The target is UPF0352 protein KUL10_00180 from Alteromonadaceae, possibly a single domain of it. The site spans helices and adjoining loops near both ends of its chain, and the binder is a nanobody (VHH).

Target sequence: MPQQSKYSDESFENLMQDVIVALEKHNAGTDLSLMVLGNVVTNIFANQVAPQNREAMIEKFCEILKRSTKGN

Starting nanobody sequence: QVQLQESGGGLVQAGGSLRLSCAASGSTSGIVAMGWYRQAPGKEREQVAGINRGGGTYYADSVKGRFTISRDNDTVYLQMNSLKPEDTAVYYCAALSLEYLDPDDPNDYWGQGTQVTVSS

Modelled complex:
């Protein structure tokens, strides 16, 4: 069966925008933004991802991050 | 799942131009980057250009100044100017998705490719 998207584009865009607005509201520069977002991501992997899946998912997340920020 | 459909390939004389298009459909919310790769006969596939969700771009040294990647929603374009015979290859659209992180799920999606042939 083809896999369907879990999220609508509108839902994703609204949530992403709300996160950006929150950082702007607090005047977060690059350092504060990365510190806060890094801690949020860490908590998600540590508390919401099963231990046996955690390492593989973290590795995949990091690889995609590196590949998607190439250039600019 | 993401489906990619390329178009715009063909035969062109050296010095000419072509514009490739790639339309993404399906579960496109998680796409963080799209781009173009090419593979000539007997050679390894190489990345030609990429564009991320924030608009940052990448170009291989061999095409800088001649090729331009751009994006409009879920469609990416590759404008290829000043084409040379060494640009002859099958060009593949690719997308990188962050939507599924389970180890068995794919994150790379590929089109079927479009032939570009540059004659002398």
């Amino acid at each position: 069966m083809p896999q369907q998207s879990k999220y609508s584009d509108e839902s994703f865009e609204n949530l992403m925008q709300d996160v950006i607005v929150a950082l702007e509201k607090h005047n977060a520069g690059t350092d504060l933004s990365l510190m806060v977002l890094g801690n949020v991501v860490t908590n998600i992997f540590a508390n919401q991802v099963a231990p046996q899946n955690r390492e593989a998912m973290i590795e995949k997340f990091c690889e995609i991050l590196k590949r998607s920020t190439k250039g600019n | 799942q993401v489906q990619l459909q390329e178009s715009g390939g063909g035969l062109v004389q050296a010095g000419g131009s072509l514009r490739l298009s790639c339309a993404a459909s399906g579960s496109t919310s998680g796409i963080v980057a799209m781009g173009w790769y090419r593979q000539a006969p007997g050679k390894e596939r190489e990345q030609v250009a990429g564009i991320n969700r924030g608009g940052g771009t990448y170009y291989a040294d061999s095409v800088k100044g001649r090729f331009t990647i751009s994006r409009d929603n879920d469609t990416v374009y590759l404008q290829m100017n000043s084409l040379k015979p060494e640009d002859t290859a099958v060009y593949y659209c690719a997308a990188l998705s962050l939507e599924y992180l389970d180890p068995d799920d794919p994150n790379d999606y590929w089109g079927q490719g479009t032939q570009v042939t540059v004659s002398s």

All structures and binding effects described here are computed, not measured. Residues are numbered sequentially along each chain, not by an antibody scheme. Each design is built on and compared with the working design, the best one so far.

Q: What does p.Ala33Pro + p.Tyr100Arg do to the starting nanobody?

A: The pair is predicted to be highly damaging and is dropped. Originally, CDR1 Ala33 rests against target Ser68 and CDR3 Tyr100 against target Gln3; the mutant cannot be placed reliably. Proline may distort the backbone, or arginine may be a poor substitute for the ring, but the effects cannot be separated.

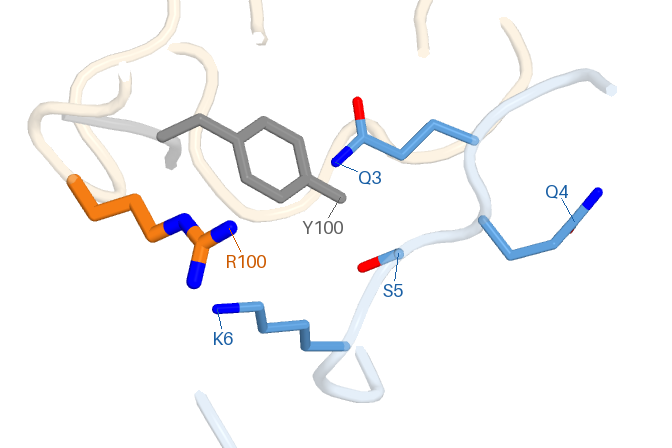
The p.Tyr100Arg mutation overlaid on the earlier pose near target Gln3 to Lys6, with the old side chain gray, the new one orange and target residues blue. Here and below, any dashes link polar atoms that lie close in one sampled model; a bond that most other predictions lack is treated as absent in the text.

Q: How does p.Ser29Thr in CDR1 fare?

A: It is predicted to be tolerated without benefit, so Ser29 stays. Threonine keeps the hydroxyl group, the hydrogen bonds to target Asp9 and the Tyr7 backbone, and the contact with target Phe12. Added hydrogen bonds, including to target Ser5, bring no evident advantage.

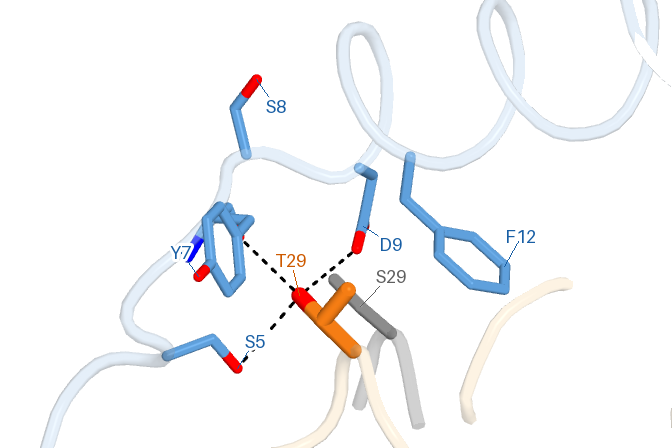
Binder p.Ser29Thr with target Ser5, Tyr7, Asp9 and Phe12.

Q: What follows from p.Leu98Phe in CDR3?

A: Predicted binding is about the same, and Leu98 remains. Leucine lies against target Phe61 and Ile64, and phenylalanine also reaches Leu65. Binder Leu101, however, loses contact with target Met57 and Lys60, which may offset that gain.

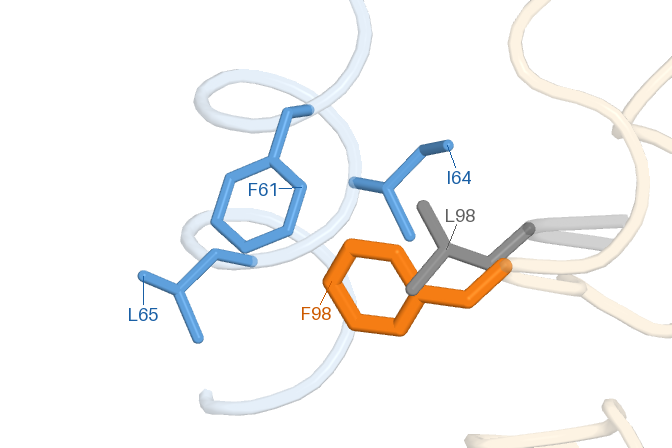
Binder p.Leu98Phe with target Phe61, Ile64 and Leu65.

Q: What is the effect of p.Asp108Tyr in CDR3?

A: This design is predicted to bind far worse and is discarded. Binder Asp108 forms a salt bridge with target Arg67, whereas the tyrosine version has no dependable binding geometry. Losing the charge pair is a likely cause, though the ring's bulk may contribute.

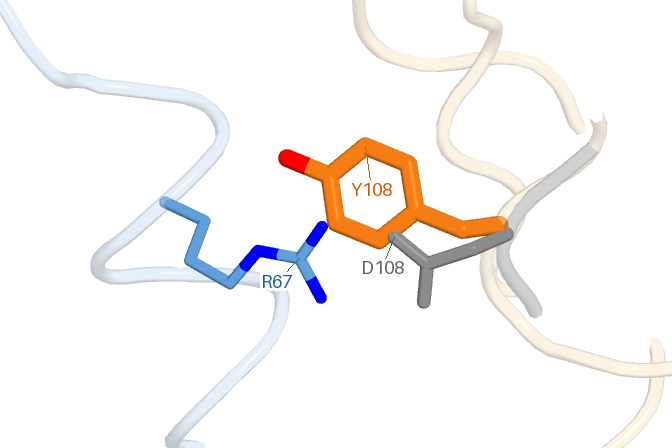
Binder p.Asp108Tyr overlaid on the earlier pose, beside target Arg67.

Q: How does CDR2 respond to p.Asn52Thr + p.Gly56Leu?

A: The combination is computed to be unfavorable, so neither mutation is kept. Binder Asn52 hydrogen-bonds to the target Ser68 backbone, and Gly56 grazes target Asn72; after the change, the nanobody's placement is uncertain. Threonine may be too short for that bond, or the turn may need glycine's flexibility.

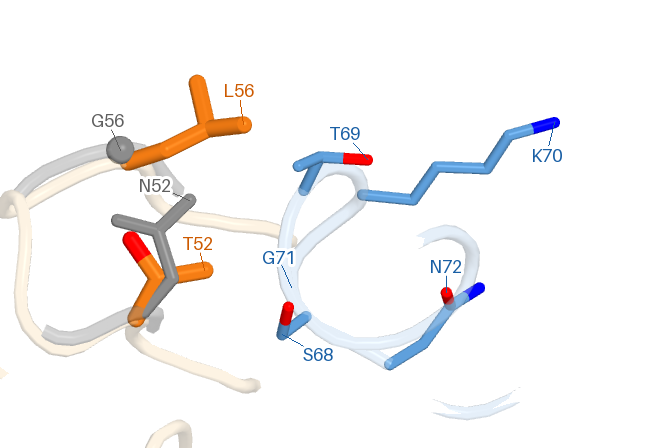
Binder p.Asn52Thr + p.Gly56Leu with target Ser68 through Asn72.

Q: What happens with p.Leu96His in CDR3?

A: It is predicted to be severely damaging, and Leu96 stays. The leucine nestles against target Ile64, Arg67 and Ser68, while histidine yields no trustworthy model of the complex. A rigid, polar ring probably fits poorly where an aliphatic side chain meets this helix.

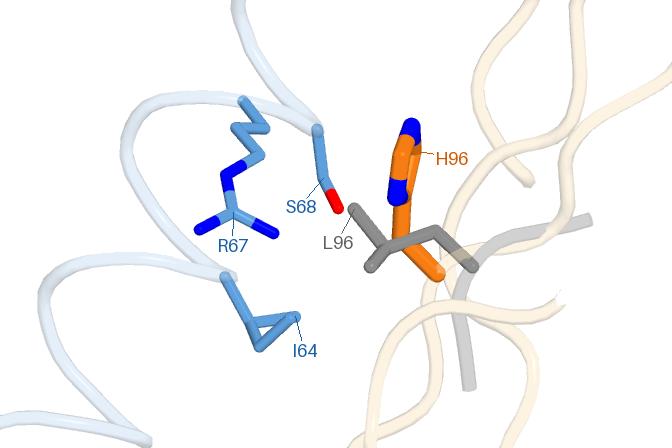
Binder p.Leu96His with target Ile64, Arg67 and Ser68.

Q: What comes of p.Thr28Leu + p.Leu98Met, in CDR1 and CDR3?

A: This design is predicted to bind better and becomes the working design. Binder position 28 only brushes target Asp9 in either form, and Met98 keeps leucine's contacts with target Phe61 and Ile64. Elsewhere, binder Ser27 and Ser29 gain hydrogen bonds to target Ser5 and Asp9, respectively, and binder Asp74 no longer sits near the like-charged Asp9. These shifts may help, but neither mutation can be credited alone.

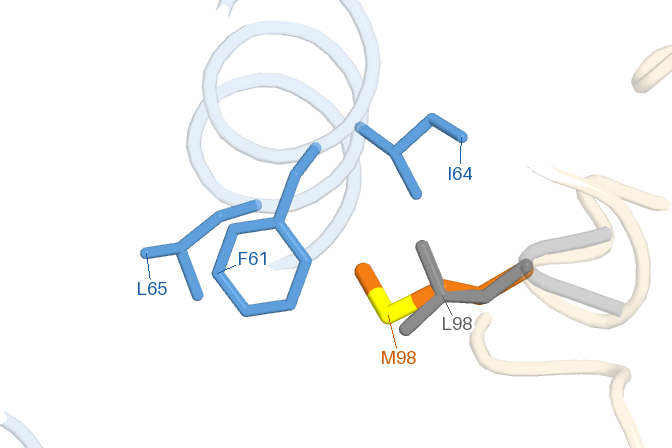
Binder p.Leu98Met with target Phe61, Ile64 and Leu65.

Q: How does p.Leu28Thr + p.Gly56Arg compare?

A: It is computed to be unfavorable and is set aside. Unlike glycine, binder Arg56 lies along target Gly71 and Asn72 and hydrogen-bonds to the latter's backbone. Position 28 stays peripheral, but binder Ser27 loses its bond to target Ser5, and binder Asp74 again approaches target Asp9. Those changes may outweigh the new contacts.

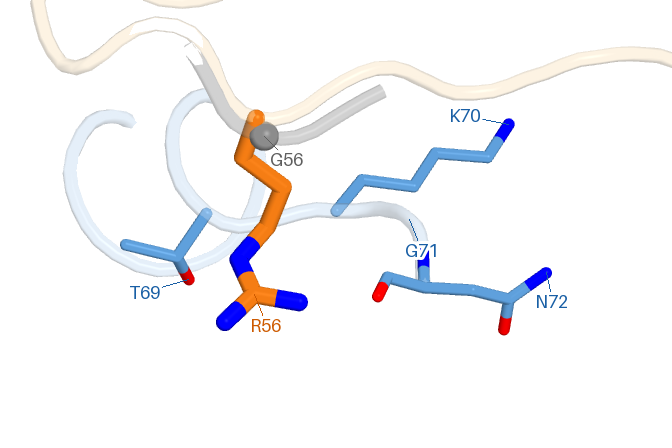
Binder p.Gly56Arg with target Thr69 through Asn72.

Q: What does p.Ala33Phe + p.Pro103Trp do?

A: The resulting nanobody is predicted to bind worse and is not kept. Binder Phe33 meets target Ser68, as alanine does. In CDR3, Trp103 retains the backbone hydrogen bond to target Lys60 and adds contacts with target Asn53 and Met57. Binder Leu96 loses touch with Ser68, so crowding by the larger Phe33 is one possible cause.

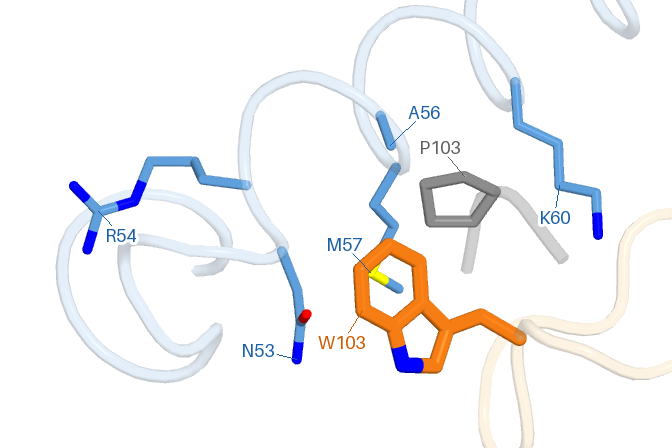
Binder p.Pro103Trp, with the old binder overlaid on the new pose, near target Asn53, Met57 and Lys60.

Q: And p.Ala33Phe + p.Tyr100Asn?

A: This pair is predicted to be damaging, leaving the working design unchanged. Binder Tyr100 contacts target Gln3 and hydrogen-bonds to the backbone of Gln4 and Ser5; the shorter asparagine merely skims target Lys60. Releasing the target's N-terminal loop may be costly, though binder Phe33, still against target Ser68, could share the blame.

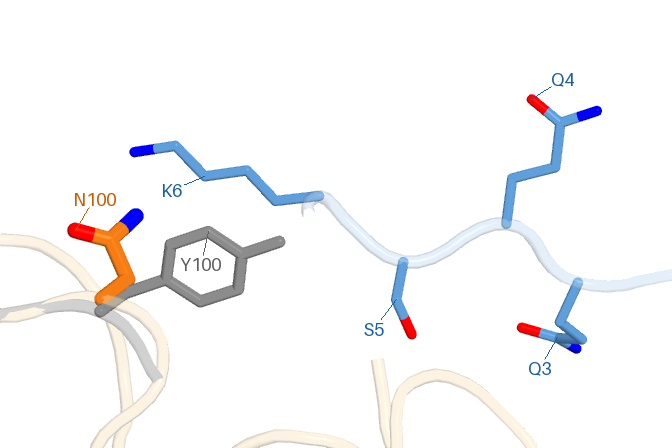
Binder p.Tyr100Asn with target Gln3 through Lys6.

Q: What results from p.Gly30Phe + p.Pro103Val?

A: The pair is predicted to be advantageous, and both mutations join the working design. CDR1 Gly30 has no consistent partner, whereas Phe30 meets target Phe12. Binder Val103 gives up proline's backbone bond to target Lys60 and makes only glancing contact. Binder Ser29 also gains a hydrogen bond to target Glu13, and Met98 reaches target Leu65. The aromatic pairing is a plausible explanation, but it is not tested alone.

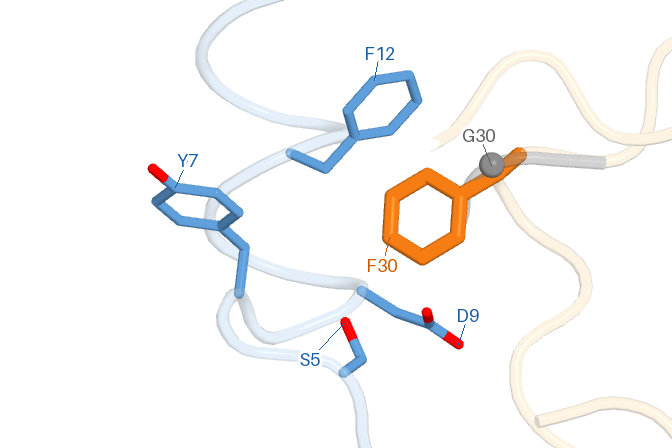
Binder p.Gly30Phe with target Ser5, Tyr7, Asp9 and Phe12.

Q: How does p.Leu28Arg in CDR1 turn out?

A: Arginine is computed to be unfavorable, so Leu28 stays. Despite its positive charge, it forms no salt bridge with target Asp9 and remains as marginal as leucine. Binder Tyr100 loses contact with target Tyr7, and Met98 with target Leu65, but the contacts at position 28 itself do not explain the result.

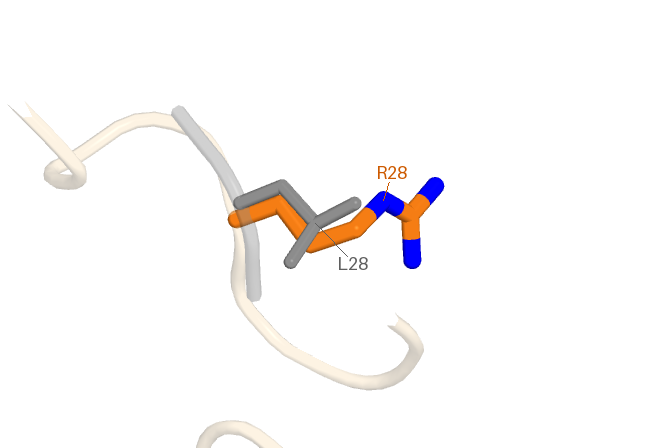
Binder p.Leu28Arg, with no target residue close enough to draw.

Q: What is the outcome of p.Val32Trp + p.Tyr100Ala?

A: This design is predicted to bind much worse and is rejected. CDR1 Val32 touches target Ser68, while tryptophan also spreads over Phe61, Ile64 and Leu65; binder Leu96, Met98 and Leu101 each lose some contact with that helix. Binder Ala100 gives up tyrosine's hold on target Lys6 and Tyr7. Competition for space, the released loop, or both may be responsible.

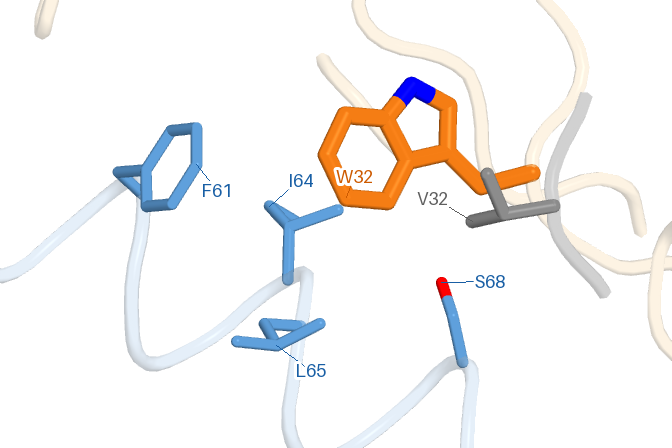
Binder p.Val32Trp with target Phe61, Ile64, Leu65 and Ser68.

Q: How does CDR3 respond to p.Tyr100Phe + p.Leu101Gly?

A: The change is computed to be unfavorable and is not carried forward. Binder Gly101 loses leucine's contacts with target Met57, Lys60 and Phe61. Binder Phe100, lacking a hydroxyl, moves onto that patch, leaving target Tyr7 and the hydrogen bond to the Lys6 backbone behind. One ring apparently cannot do the work of both side chains.

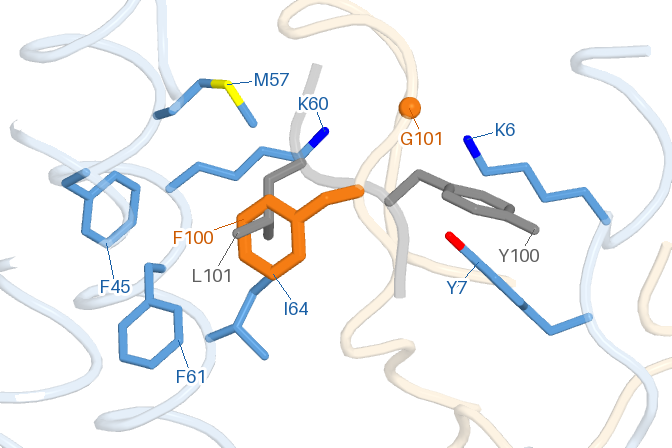
Binder p.Tyr100Phe + p.Leu101Gly with target Lys6, Tyr7, Met57, Lys60 and Phe61.

Q: What happens with p.Ser97Val in CDR3?

A: It is computed to be favorable and enters the working design. Serine and valine both only brush target Ile64, while binder Met98 slips off target Leu65 and binder Asn107 loses its packing against target Lys60. The contacts do not explain the gain. Valine's branched side chain might steady the loop's shape.

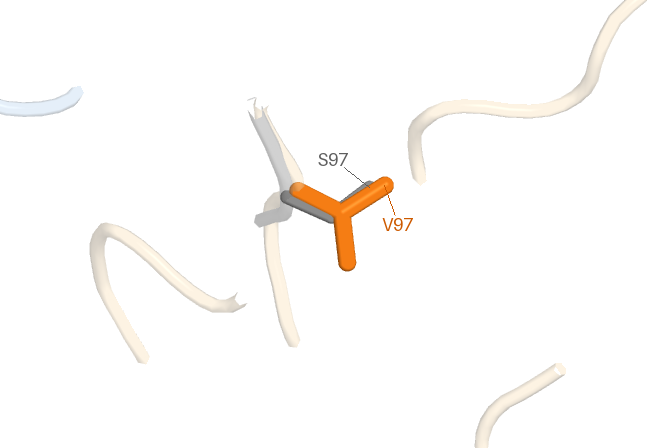
Binder p.Ser97Val, with no target residue near enough to show.

Q: What does p.Glu99Tyr + p.Val103Tyr do in CDR3?

A: The pair is predicted to be strongly damaging and is dropped. Binder position 99 stays at the fringe, near target Gln3 instead of Ser5. Binder Tyr103 reaches target Asn53 and Met57, and its backbone bonds to Lys60. Meanwhile, binder Tyr100 loses its bond to target Lys6, and Leu101 leaves target Met57 and Phe61, suggesting that the added bulk rearranges the loop.

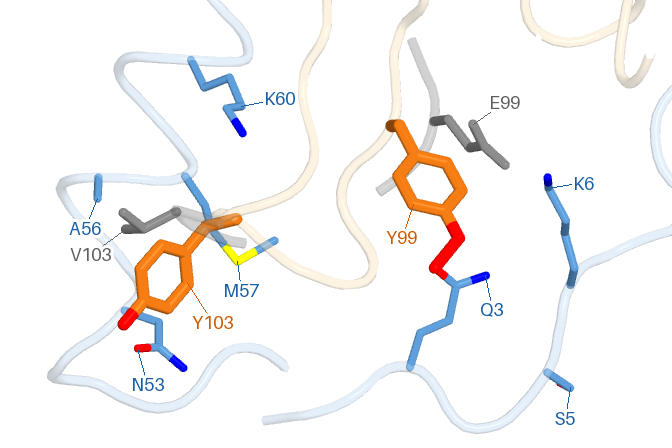
Binder p.Glu99Tyr + p.Val103Tyr with target Gln3, Ser5, Asn53, Met57 and Lys60.

Q: How does p.Met98Trp + p.Val103Glu fare?

A: It is predicted to bind far worse, so the working design stands. Binder Trp98 adds target Leu65 to Phe61 and Ile64, and binder Glu103 gains a hydrogen bond to target Asn53. Again, binder Tyr100 loses its bond to target Lys6 and Leu101 leaves target Met57 and Phe61. The new contacts seem a poor exchange for those displaced.

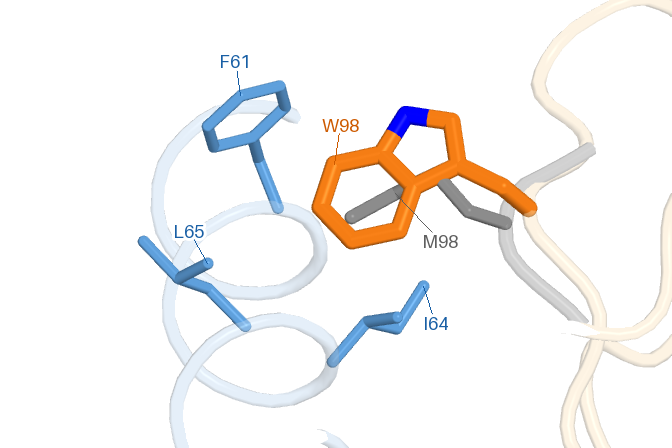
Binder p.Met98Trp with target Phe61, Ile64 and Leu65.

The best design overall carries p.Thr28Leu + p.Gly30Phe + p.Ser97Val + p.Leu98Met + p.Pro103Val. It is predicted to bind far better than the starting nanobody, and its interface is modelled with moderate confidence.

Final sequence: QVQLQESGGGLVQAGGSLRLSCAASGSLSFIVAMGWYRQAPGKEREQVAGINRGGGTYYADSVKGRFTISRDNDTVYLQMNSLKPEDTAVYYCAALVMEYLDVDDPNDYWGQGTQVTVSS

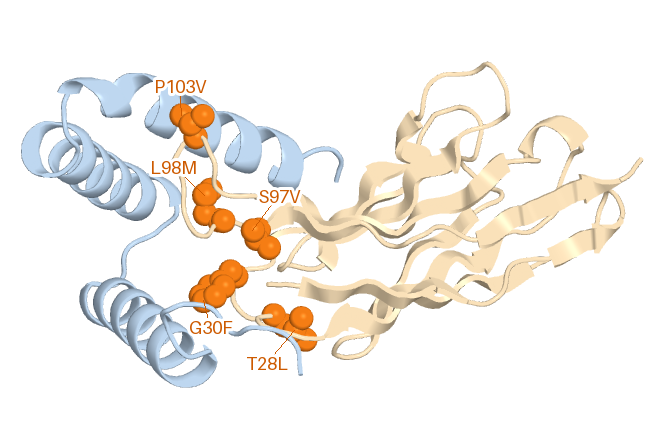
The whole final complex, with the target pale blue, the binder pale orange and side chains that differ from the start as orange spheres.

Against this target, the predictions favor a nonpolar CDR3 face along the helix bearing target Met57, Phe61 and Ile64. Binder Leu96, Met98 and Leu101 supply it, with valine preferred to serine at position 97. Polar groups flank that face: binder Asp108 pairs with target Arg67, while binder Asn107 and the backbones of Asp102 and Asp105 hydrogen-bond to target Lys60.

Near the target's N-terminus, the favored models use a hydroxyl at binder position 29 for target Asp9 and Glu13, an aromatic ring at 30 for target Phe12, and tyrosine at 100 for the target Lys6 backbone. At the other end, they keep the binder's small Val32 and Ala33 and its hydrogen-bonding Asn52 beside target Ser68. They also retain binder Leu28, Gly56 and Val103 at the edges. Many of these preferences rest on paired mutations and remain tentative.

The predictions argue against histidine at binder position 96, arginine at 28, trading the charge at 108 for a ring, or stripping the side chains at 100 and 101. They also disfavor the combinations with large aromatics at 32, 33 or 103, and more generally new contacts that come at the price of dislodging binder Leu96, Tyr100 or Leu101.